Researcher: The target is a DUF1801 domain-containing protein from Caulobacter: MVQSRAANVDDFMQEVAPERRPALDQLRTLCLRAFGPESECMAFGMPAYGPPKLPWIAFNSQKQHIAFYVGQTAMEAFSARLADIDHGKGCVRWRRPDKMDFDLIADMLEHVRLRTKQDPA

The starting nanobody is: QVQLQESGGGLVQAGGSLRLSCAASERLDSIDEMGWFRQAPGREREFLAQISGRDGSTYYAESVKDRTTISRDNAKNTVYLEMNNLNADDTGIYFCAAIRVNDDEDNPLLFYWGQGTQVTVSS

Folding the sequences together gives this model.
């Protein structure tokens, strides 16, 4: 797992490959929309959103792909839409930025946002 | 997969204290961070405190740090939350949470939640 030494997400964005930066900027915009600017921090060497060090979501530019970390409950809730997308139990992966499904990402973020108001399990 | 079980909730009188327990199904040193949240009816879930599974370092929400202690017992795989000088605003469901970071697996960042334990503060 790639871990950045950047102190904030602005500095992180300057480190990522130029070809990935527009997609990562869009991902960041969606995260900020869902959780607000006060939720944004660097955690575990990556951009993260939620309480410090216990964020609900994160993303990163890995060596071979862009990764979106959203937790197992959201991954299970969206399992049908994830069937043809590379994913693990807690992450969604895109090797090609132009293949990123931002409608899916926005829906997953909204799901997590609503769960933090009720029961995020 | 980490399972978390909270206990120690119930009715507490104003000015009193709570001591909650969160038992983990795995060793605490295999869990990167554990923490406590609470949720009052109709409000968003609020972060309270966290403790590193690796070195035991702690971090507290500013609003509660003067009356709150998080601790751990590695032999029992259990994390504790103590909070003093309770008032009606402390009523809610208290949740334990954990995060595991795994650099070499399909699930490098996993979030786990307990089911919660109710704390009710009466006057």
């Amino acid at each position: 797992m790639v871990q950045s030494r950047a102190a904030n997400v602005d500095d992180f964005m300057q480190e990522v490959a130029p070809e990935r930066r527009p997609a990562l900027d869009q991902l960041r915009t969606l995260c900020l929309r869902a959780f607000g600017p006060e939720s944004e921090c660097m955690a575990f060497g990556m951009p993260a959103y939620g309480p410090p060090k216990l964020p609900w979501i994160a993303f990163n530019s890995q060596k071979q792909h862009i990764a979106f970390y959203v937790g197992q409950t959201a991954m299970e809730a969206f399992s049908a839409r994830l069937a043809d997308i590379d994913h693990g139990k807690g992450c969604v992966r895109w090797r090609r930025p132009d293949k990123m499904d931002f409608d899916l990402i926005a829906d997953m973020l909204e799901h997590v946002r609503l769960r933090t108001k009720q029961d995020p399990a | 997969q980490v399972q978390l079980q909270e206990s120690g909730g119930g009715l507490v009188q104003a000015g009193g204290s709570l001591r909650l327990s969160c038992a983990a199904s795995e060793r605490l040193d295999s869990i990167d961070e554990m923490g406590w949240f609470r949720q009052a009816p109709g409000r968003e879930r609020e972060f309270l405190a966290q403790i590193s599974g690796r070195d035991g370092s702690t971090y507290y929400a500013e609003s509660v740090k003067d009356r709150t202690t998080i601790s751990r017992d590695n032999a029992k795989n259990t994390v504790y939350l103590e909070m003093n000088n309770l008032n009606a605003d402390d009523t809610g469901i208290y949740f334990c949470a954990a995060i595991r970071v795994n650099d070499d697996e399909d699930n490098p960042l996993l979030f786990y939640w307990g089911q919660g334990t109710q704390v009710t503060v009466s006057s």

How does it sit?

Modeller: All structures and binding effects here are model predictions, so experiments might show otherwise. Numbering runs sequentially along each chain. CDR3 covers the target's Phe44, Trp56 and Tyr69 and reaches Lys89 to Arg93. CDR1, CDR2 and framework aromatics meet the target's Pro51 to Pro55 loop, while other framework residues lie along its tail. This design is our first baseline.

Researcher: Is binding gained or reduced with M34P and L109K?

Modeller: Greatly reduced, in the prediction. CDR1's Met34 only grazes the target's Leu54, but CDR3's Leu109 rests against its Phe44 and Tyr69. The mutant has no reliable placement. Lysine may bring charge into an aromatic patch, and proline may distort the backbone.

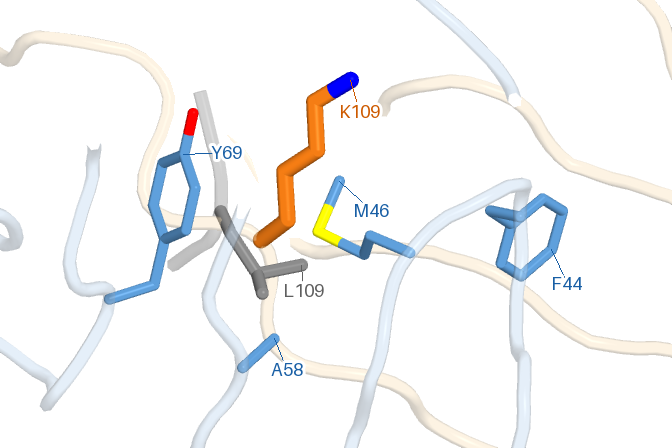
L109K near the target's Phe44, Met46 and Tyr69, with the old side chain gray, the new one orange and target residues blue. Here and below, any dashes link polar atoms that lie close in one sampled model; some don't hold up in repeat predictions, and the text doesn't count them.

Researcher: Does the I99W, N107Q mutant retain, exceed or fall short of the baseline's binding?

Modeller: It is predicted to fall short. In CDR3, Ile99 touches the target's Phe44, Leu54 and Pro55, and Asn107 meets Lys89 and hydrogen-bonds to the Gly90 backbone. Both replacements are larger and might fit poorly, but the mutant's position is too uncertain to tell.

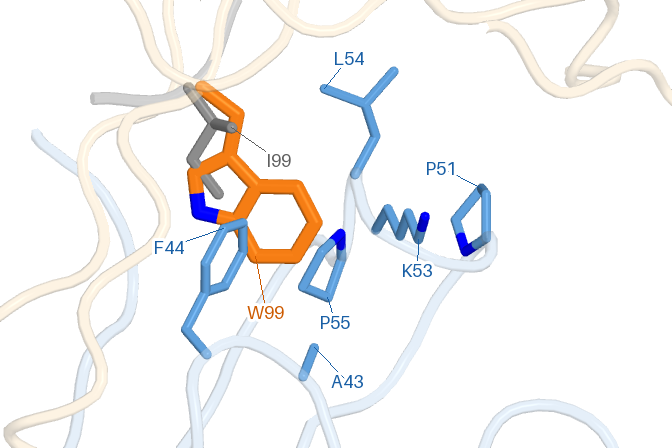
I99W laid onto the earlier design's pose, beside the target's Phe44, Leu54 and Pro55.

Researcher: Where does Q50W with D103Y stand?

Modeller: Behind the baseline in predicted binding. CDR2's Gln50 lies against the target's Leu54, and CDR3's Asp103 brushes Met1. The mutations swap polar groups for bulky rings, and without a dependable pose, the cause stays open.

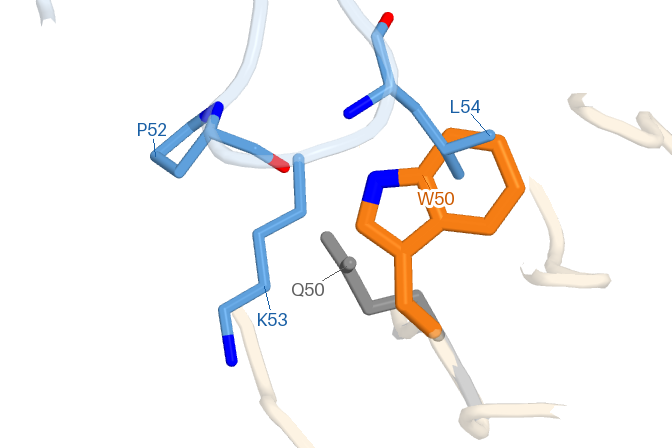
Q50W overlaid on the earlier design's pose, near the target's Pro52, Lys53 and Leu54.

Researcher: Is the V101R, D103E mutant worth pursuing?

Modeller: No, it is expected to bind worse. CDR3's Val101 makes a nonpolar contact with the target's Phe44, which a long, charged arginine may not reproduce. Glutamate lengthens a side chain that hardly reaches Met1. The new contacts can't be established.

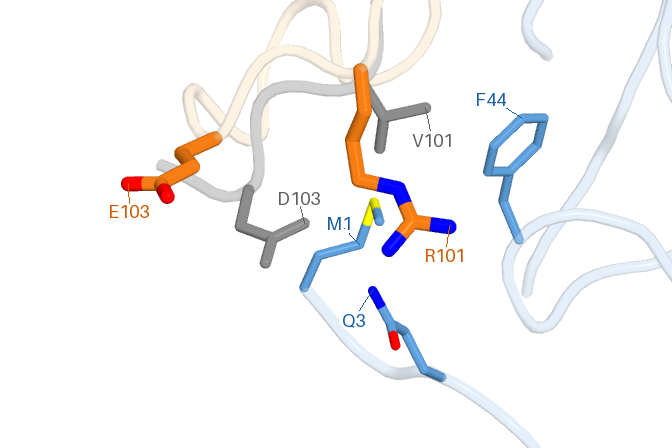
V101R and D103E with the target's Met1, Gln3 and Phe44.

Researcher: Do D32E and E33H raise or lower binding?

Modeller: They lower predicted binding. In CDR1, Asp32 touches the target's Phe44, and Glu33 its Lys53 and Leu54. One mutation extends an acid and the other replaces an acid with a ring, but no trustworthy arrangement emerges to show which matters.

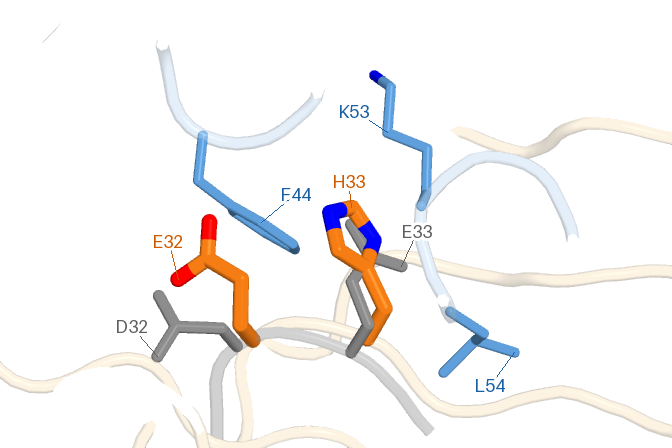
E33H and D32E near the target's Phe44, Lys53 and Leu54.

Researcher: Does Q50I with N107Q match, exceed or fall short of the baseline?

Modeller: It falls short, as modelled, with its placement unresolved. Isoleucine removes Gln50's amide beside the target's Leu54, and glutamine may overshoot Asn107's hydrogen bond to Gly90. N107Q appears in two weaker mutants, but never alone.

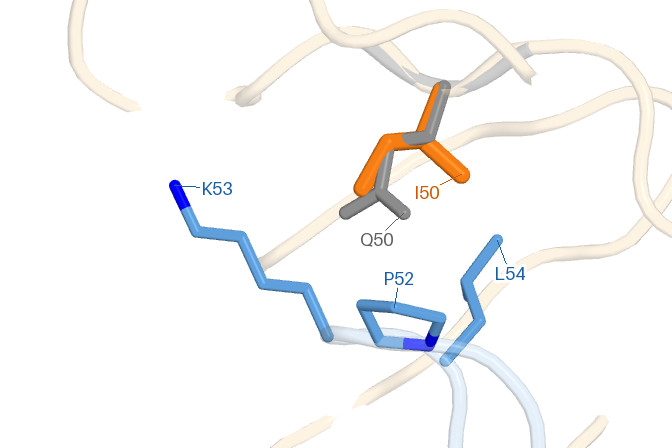
Q50I placed on the earlier design's pose, by the target's Pro52, Lys53 and Leu54.

Researcher: Where does the P108F, F111H mutant stand?

Modeller: Far ahead in predicted binding, so it becomes the baseline. In CDR3, Phe108 keeps proline's contacts with the target's Met1 and Tyr69 and adds Phe44 and Met46, plausibly filling a hydrophobic patch. Phe111 lay against the target's Pro55 and Trp56; His111 stays on Trp56, touches Gly71, and hydrogen-bonds to the Trp56 backbone and, through its own backbone, to Gln72. The pose also shifts, with the binder's Arg45 and Gln50 gaining hydrogen bonds, so the credit can't be divided.

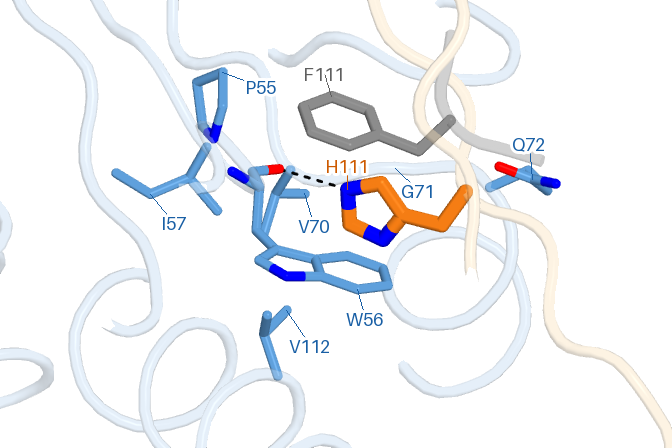
F111H among the target's Pro55, Trp56, Gly71 and Gln72.

Researcher: Is M34V with N102T worth pursuing?

Modeller: Yes, it is predicted to bind better and is carried forward. Neither position, in CDR1 and CDR3 respectively, holds a consistent target contact before or after, so any effect is presumably indirect. Elsewhere, the binder's Asp32 picks up the target's Phe44 and its Arg45 forms a salt bridge with Asp119, while Asn107 leaves Lys89.

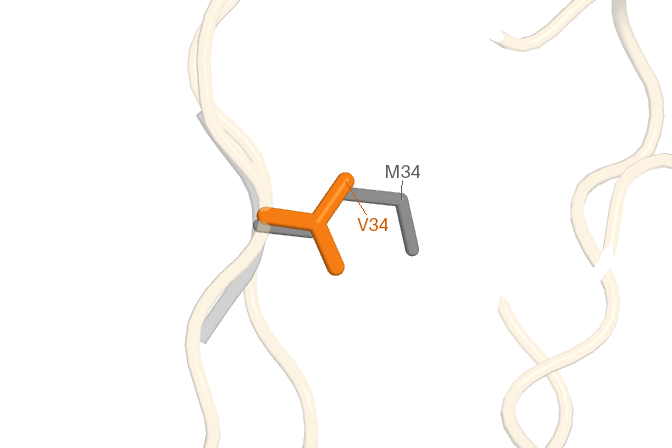
M34V, with no target residue close enough to be drawn.

Researcher: Is binding gained or reduced with E105N and L109F?

Modeller: Sharply reduced, by the prediction. CDR3's Glu105 hydrogen-bonds to the target's His65 and Tyr69 and touches Met1 and Cys91; the shorter, neutral asparagine loses those bonds and makes only glancing contact. Phe109 keeps leucine's contacts with the target's Phe44 and Tyr69 but trades Ile57 for Pro55 and Ala58. Either the lost bonds or the added bulk could be responsible.

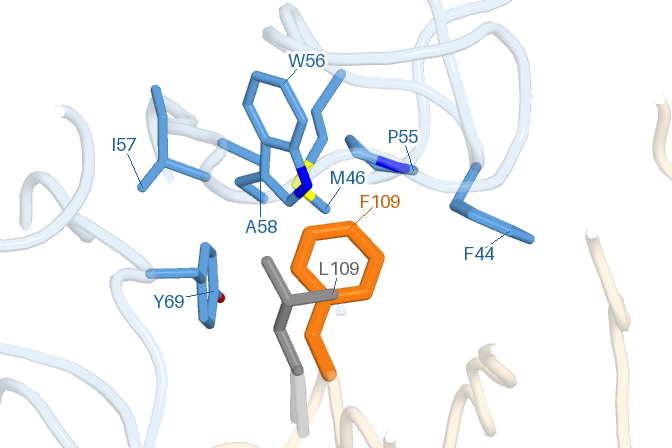
L109F with the target's Phe44, Pro55, Ile57, Ala58 and Tyr69.

Researcher: Does the D106I, L110M mutant retain, exceed or fall short of the baseline's binding?

Modeller: It is computed to fall far short. At CDR3 position 106, isoleucine keeps the backbone hydrogen bonds to the target's Lys89 and Gly90, but loses aspartate's salt bridge with Arg93 and contact with Gly88. Met110 touches the target's Gln72 as leucine does. The missing charge pair is the likelier cause, though the binder's Glu105 also lets go of Tyr69.

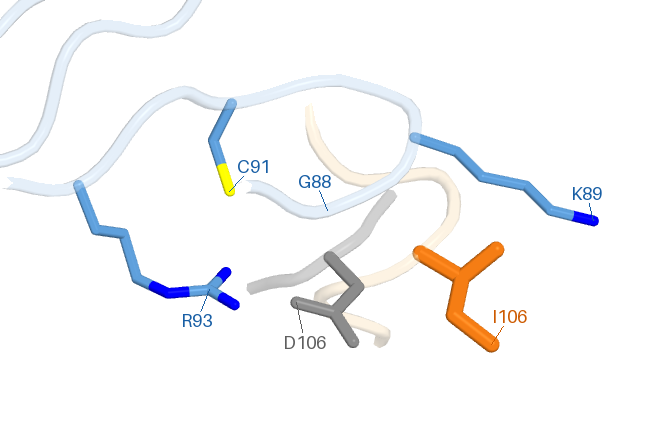
D106I beside the target's Gly88, Lys89 and Arg93.

Researcher: Where does E33T with L110Q stand?

Modeller: Ahead in the prediction, making it the new baseline. Thr33 only skims the target's Leu54 and Pro55, where glutamate leaned on Leu54, and Gln110 gives up leucine's contact with Gln72. Elsewhere, the binder's Arg45, Phe47 and Asn107 gain contacts with Pro120, Leu54 and Lys89 respectively, while Glu105 loses its hydrogen bonds. These contacts don't clearly explain the gain.

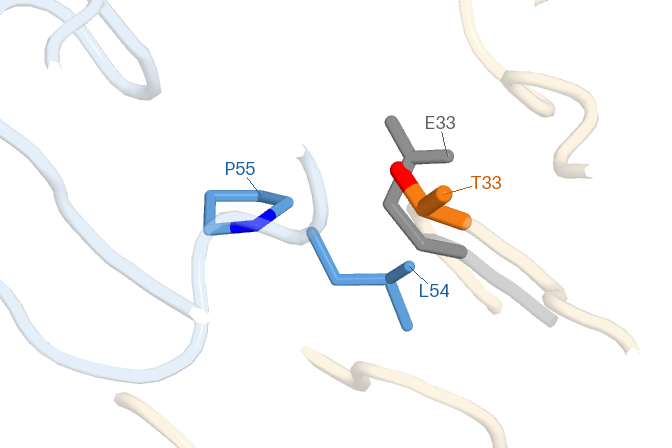
E33T next to the target's Leu54 and Pro55.

Researcher: Is the I99F, N107D mutant worth pursuing?

Modeller: No, its expected binding is weaker. Phe99 touches the target's Pro55 and Trp56 just as isoleucine does, and Asp107 stays against Lys89 without forming a salt bridge. However, the binder's Asp32 loses Phe44 and its Arg45 loses Lys117. Perhaps the larger ring nudges the nanobody out of position.

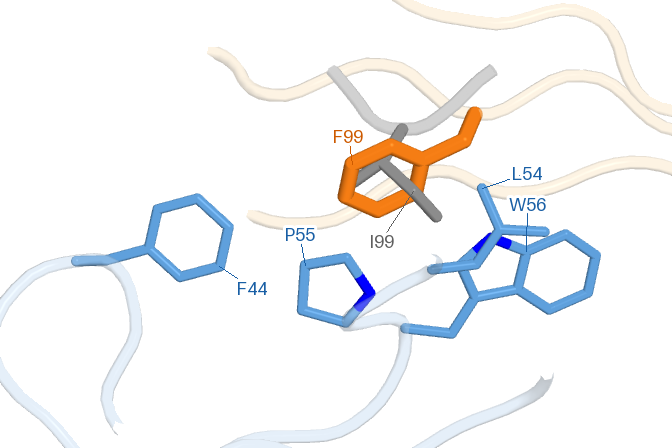
I99F with the target's Phe44, Leu54, Pro55 and Trp56.

Researcher: Do Q50E and I99Y strengthen or weaken binding?

Modeller: They greatly weaken predicted binding. Gln50 lies along the target's Lys53 and Leu54 and hydrogen-bonds to the Leu54 backbone. Glutamate, lacking the amide's donor group, just brushes Pro51 and Leu54. Tyr99 exchanges the target's Pro55 and Trp56 for Leu54, and the binder's Asp32 and Arg45 lose the same contacts again. Every aromatic tried at 99 belongs to a weaker mutant, suggesting limited room.

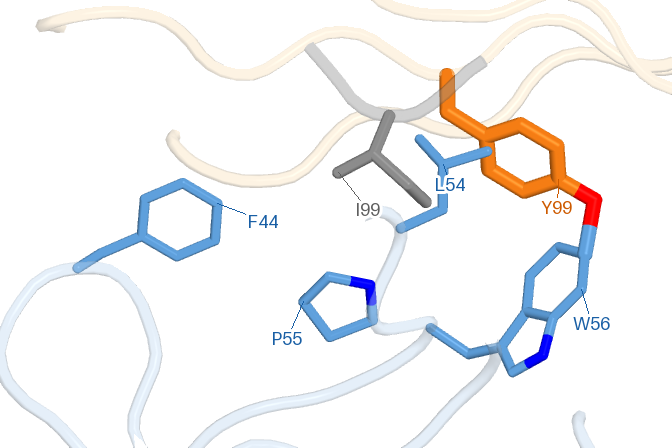
I99Y near the target's Phe44, Leu54, Pro55 and Trp56.

Researcher: Does F108L with H111I match, exceed or fall short of the baseline?

Modeller: It falls far short in the model. Leu108 keeps the target's Met1, Met46 and Tyr69 but no longer reaches Phe44. Ile111 still touches Trp56 but cannot make histidine's side-chain hydrogen bonds there. Hydrophobicity alone seems insufficient for this pair of positions.

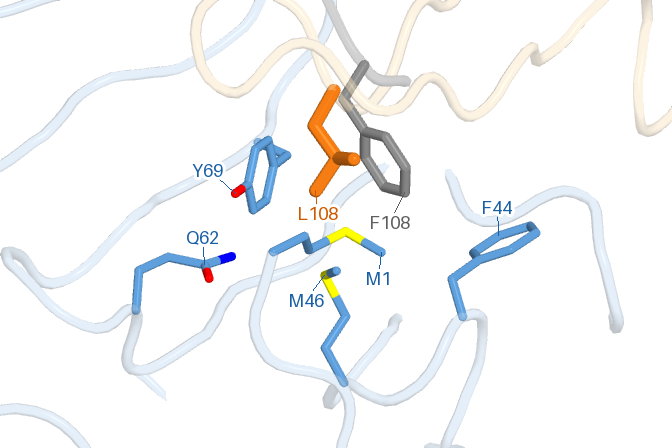
F108L among the target's Met1, Phe44, Met46 and Tyr69.

Researcher: Where does the Y59G, I99L mutant stand?

Modeller: Ahead in predicted binding, so it becomes the baseline. Glycine removes the contact between CDR2's Tyr59 and the target's Lys53. Leu99 keeps Pro55 and trades Trp56 for Leu54. Meanwhile, the binder's Thr33 hydrogen-bonds to the Lys53 backbone and its Phe37 reaches Trp56, although Gln50 loses its hydrogen bond and Asp32 and Phe47 shed contacts. The target's loop may settle better against the smaller, reshaped surface.

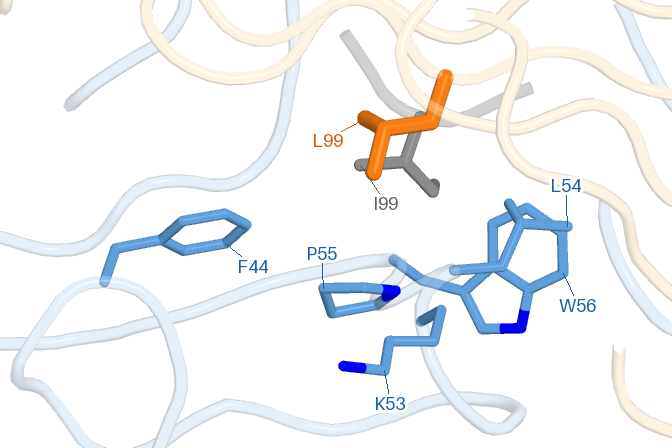
I99L beside the target's Lys53, Leu54, Pro55 and Trp56.

Researcher: Which design is best overall?

Modeller: That last mutant, with a confidently modelled interface and far better predicted binding than the start. It carries E33T, M34V, Y59G, I99L, N102T, P108F, L110Q and F111H.

Its sequence is: QVQLQESGGGLVQAGGSLRLSCAASERLDSIDTVGWFRQAPGREREFLAQISGRDGSTGYAESVKDRTTISRDNAKNTVYLEMNNLNADDTGIYFCAALRVTDDEDNFLQHYWGQGTQVTVSS

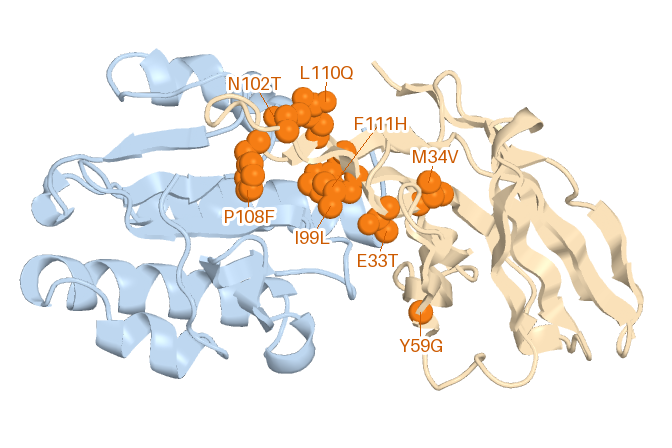
The whole final complex, with the target pale blue, the binder pale orange and side chains that differ from the start as orange spheres.

Researcher: What does this target want from a binder?

Modeller: The mutations come in pairs, so individual preferences are inferences. The predictions favor a nonpolar CDR3 surface around the target's Phe44, Met46 and Tyr69, with an aromatic at binder position 108, leucine at 109 and valine at 101. They also favor histidine at 111, hydrogen-bonding to the target's backbone around Pro55 and Trp56, and an aliphatic side chain at 99.

Among the binder's polar residues, they favor Asp106 paired with the target's Arg93, Glu105 near His65 and Tyr69, Asn107 by Lys89, and Thr33 and Gln50 beside Lys53. The framework supports these, with Phe37, Phe47 and Trp113 along the target's Pro51 to Trp56 stretch, and Glu44 and Arg45 at its last helix.

The predictions argue against aromatics at 99, positive charge at 101 or 109, a ring at 109, proline at 34, replacing Gln50 or the acids at 105 and 106, and reducing 108 and 111 to aliphatic side chains.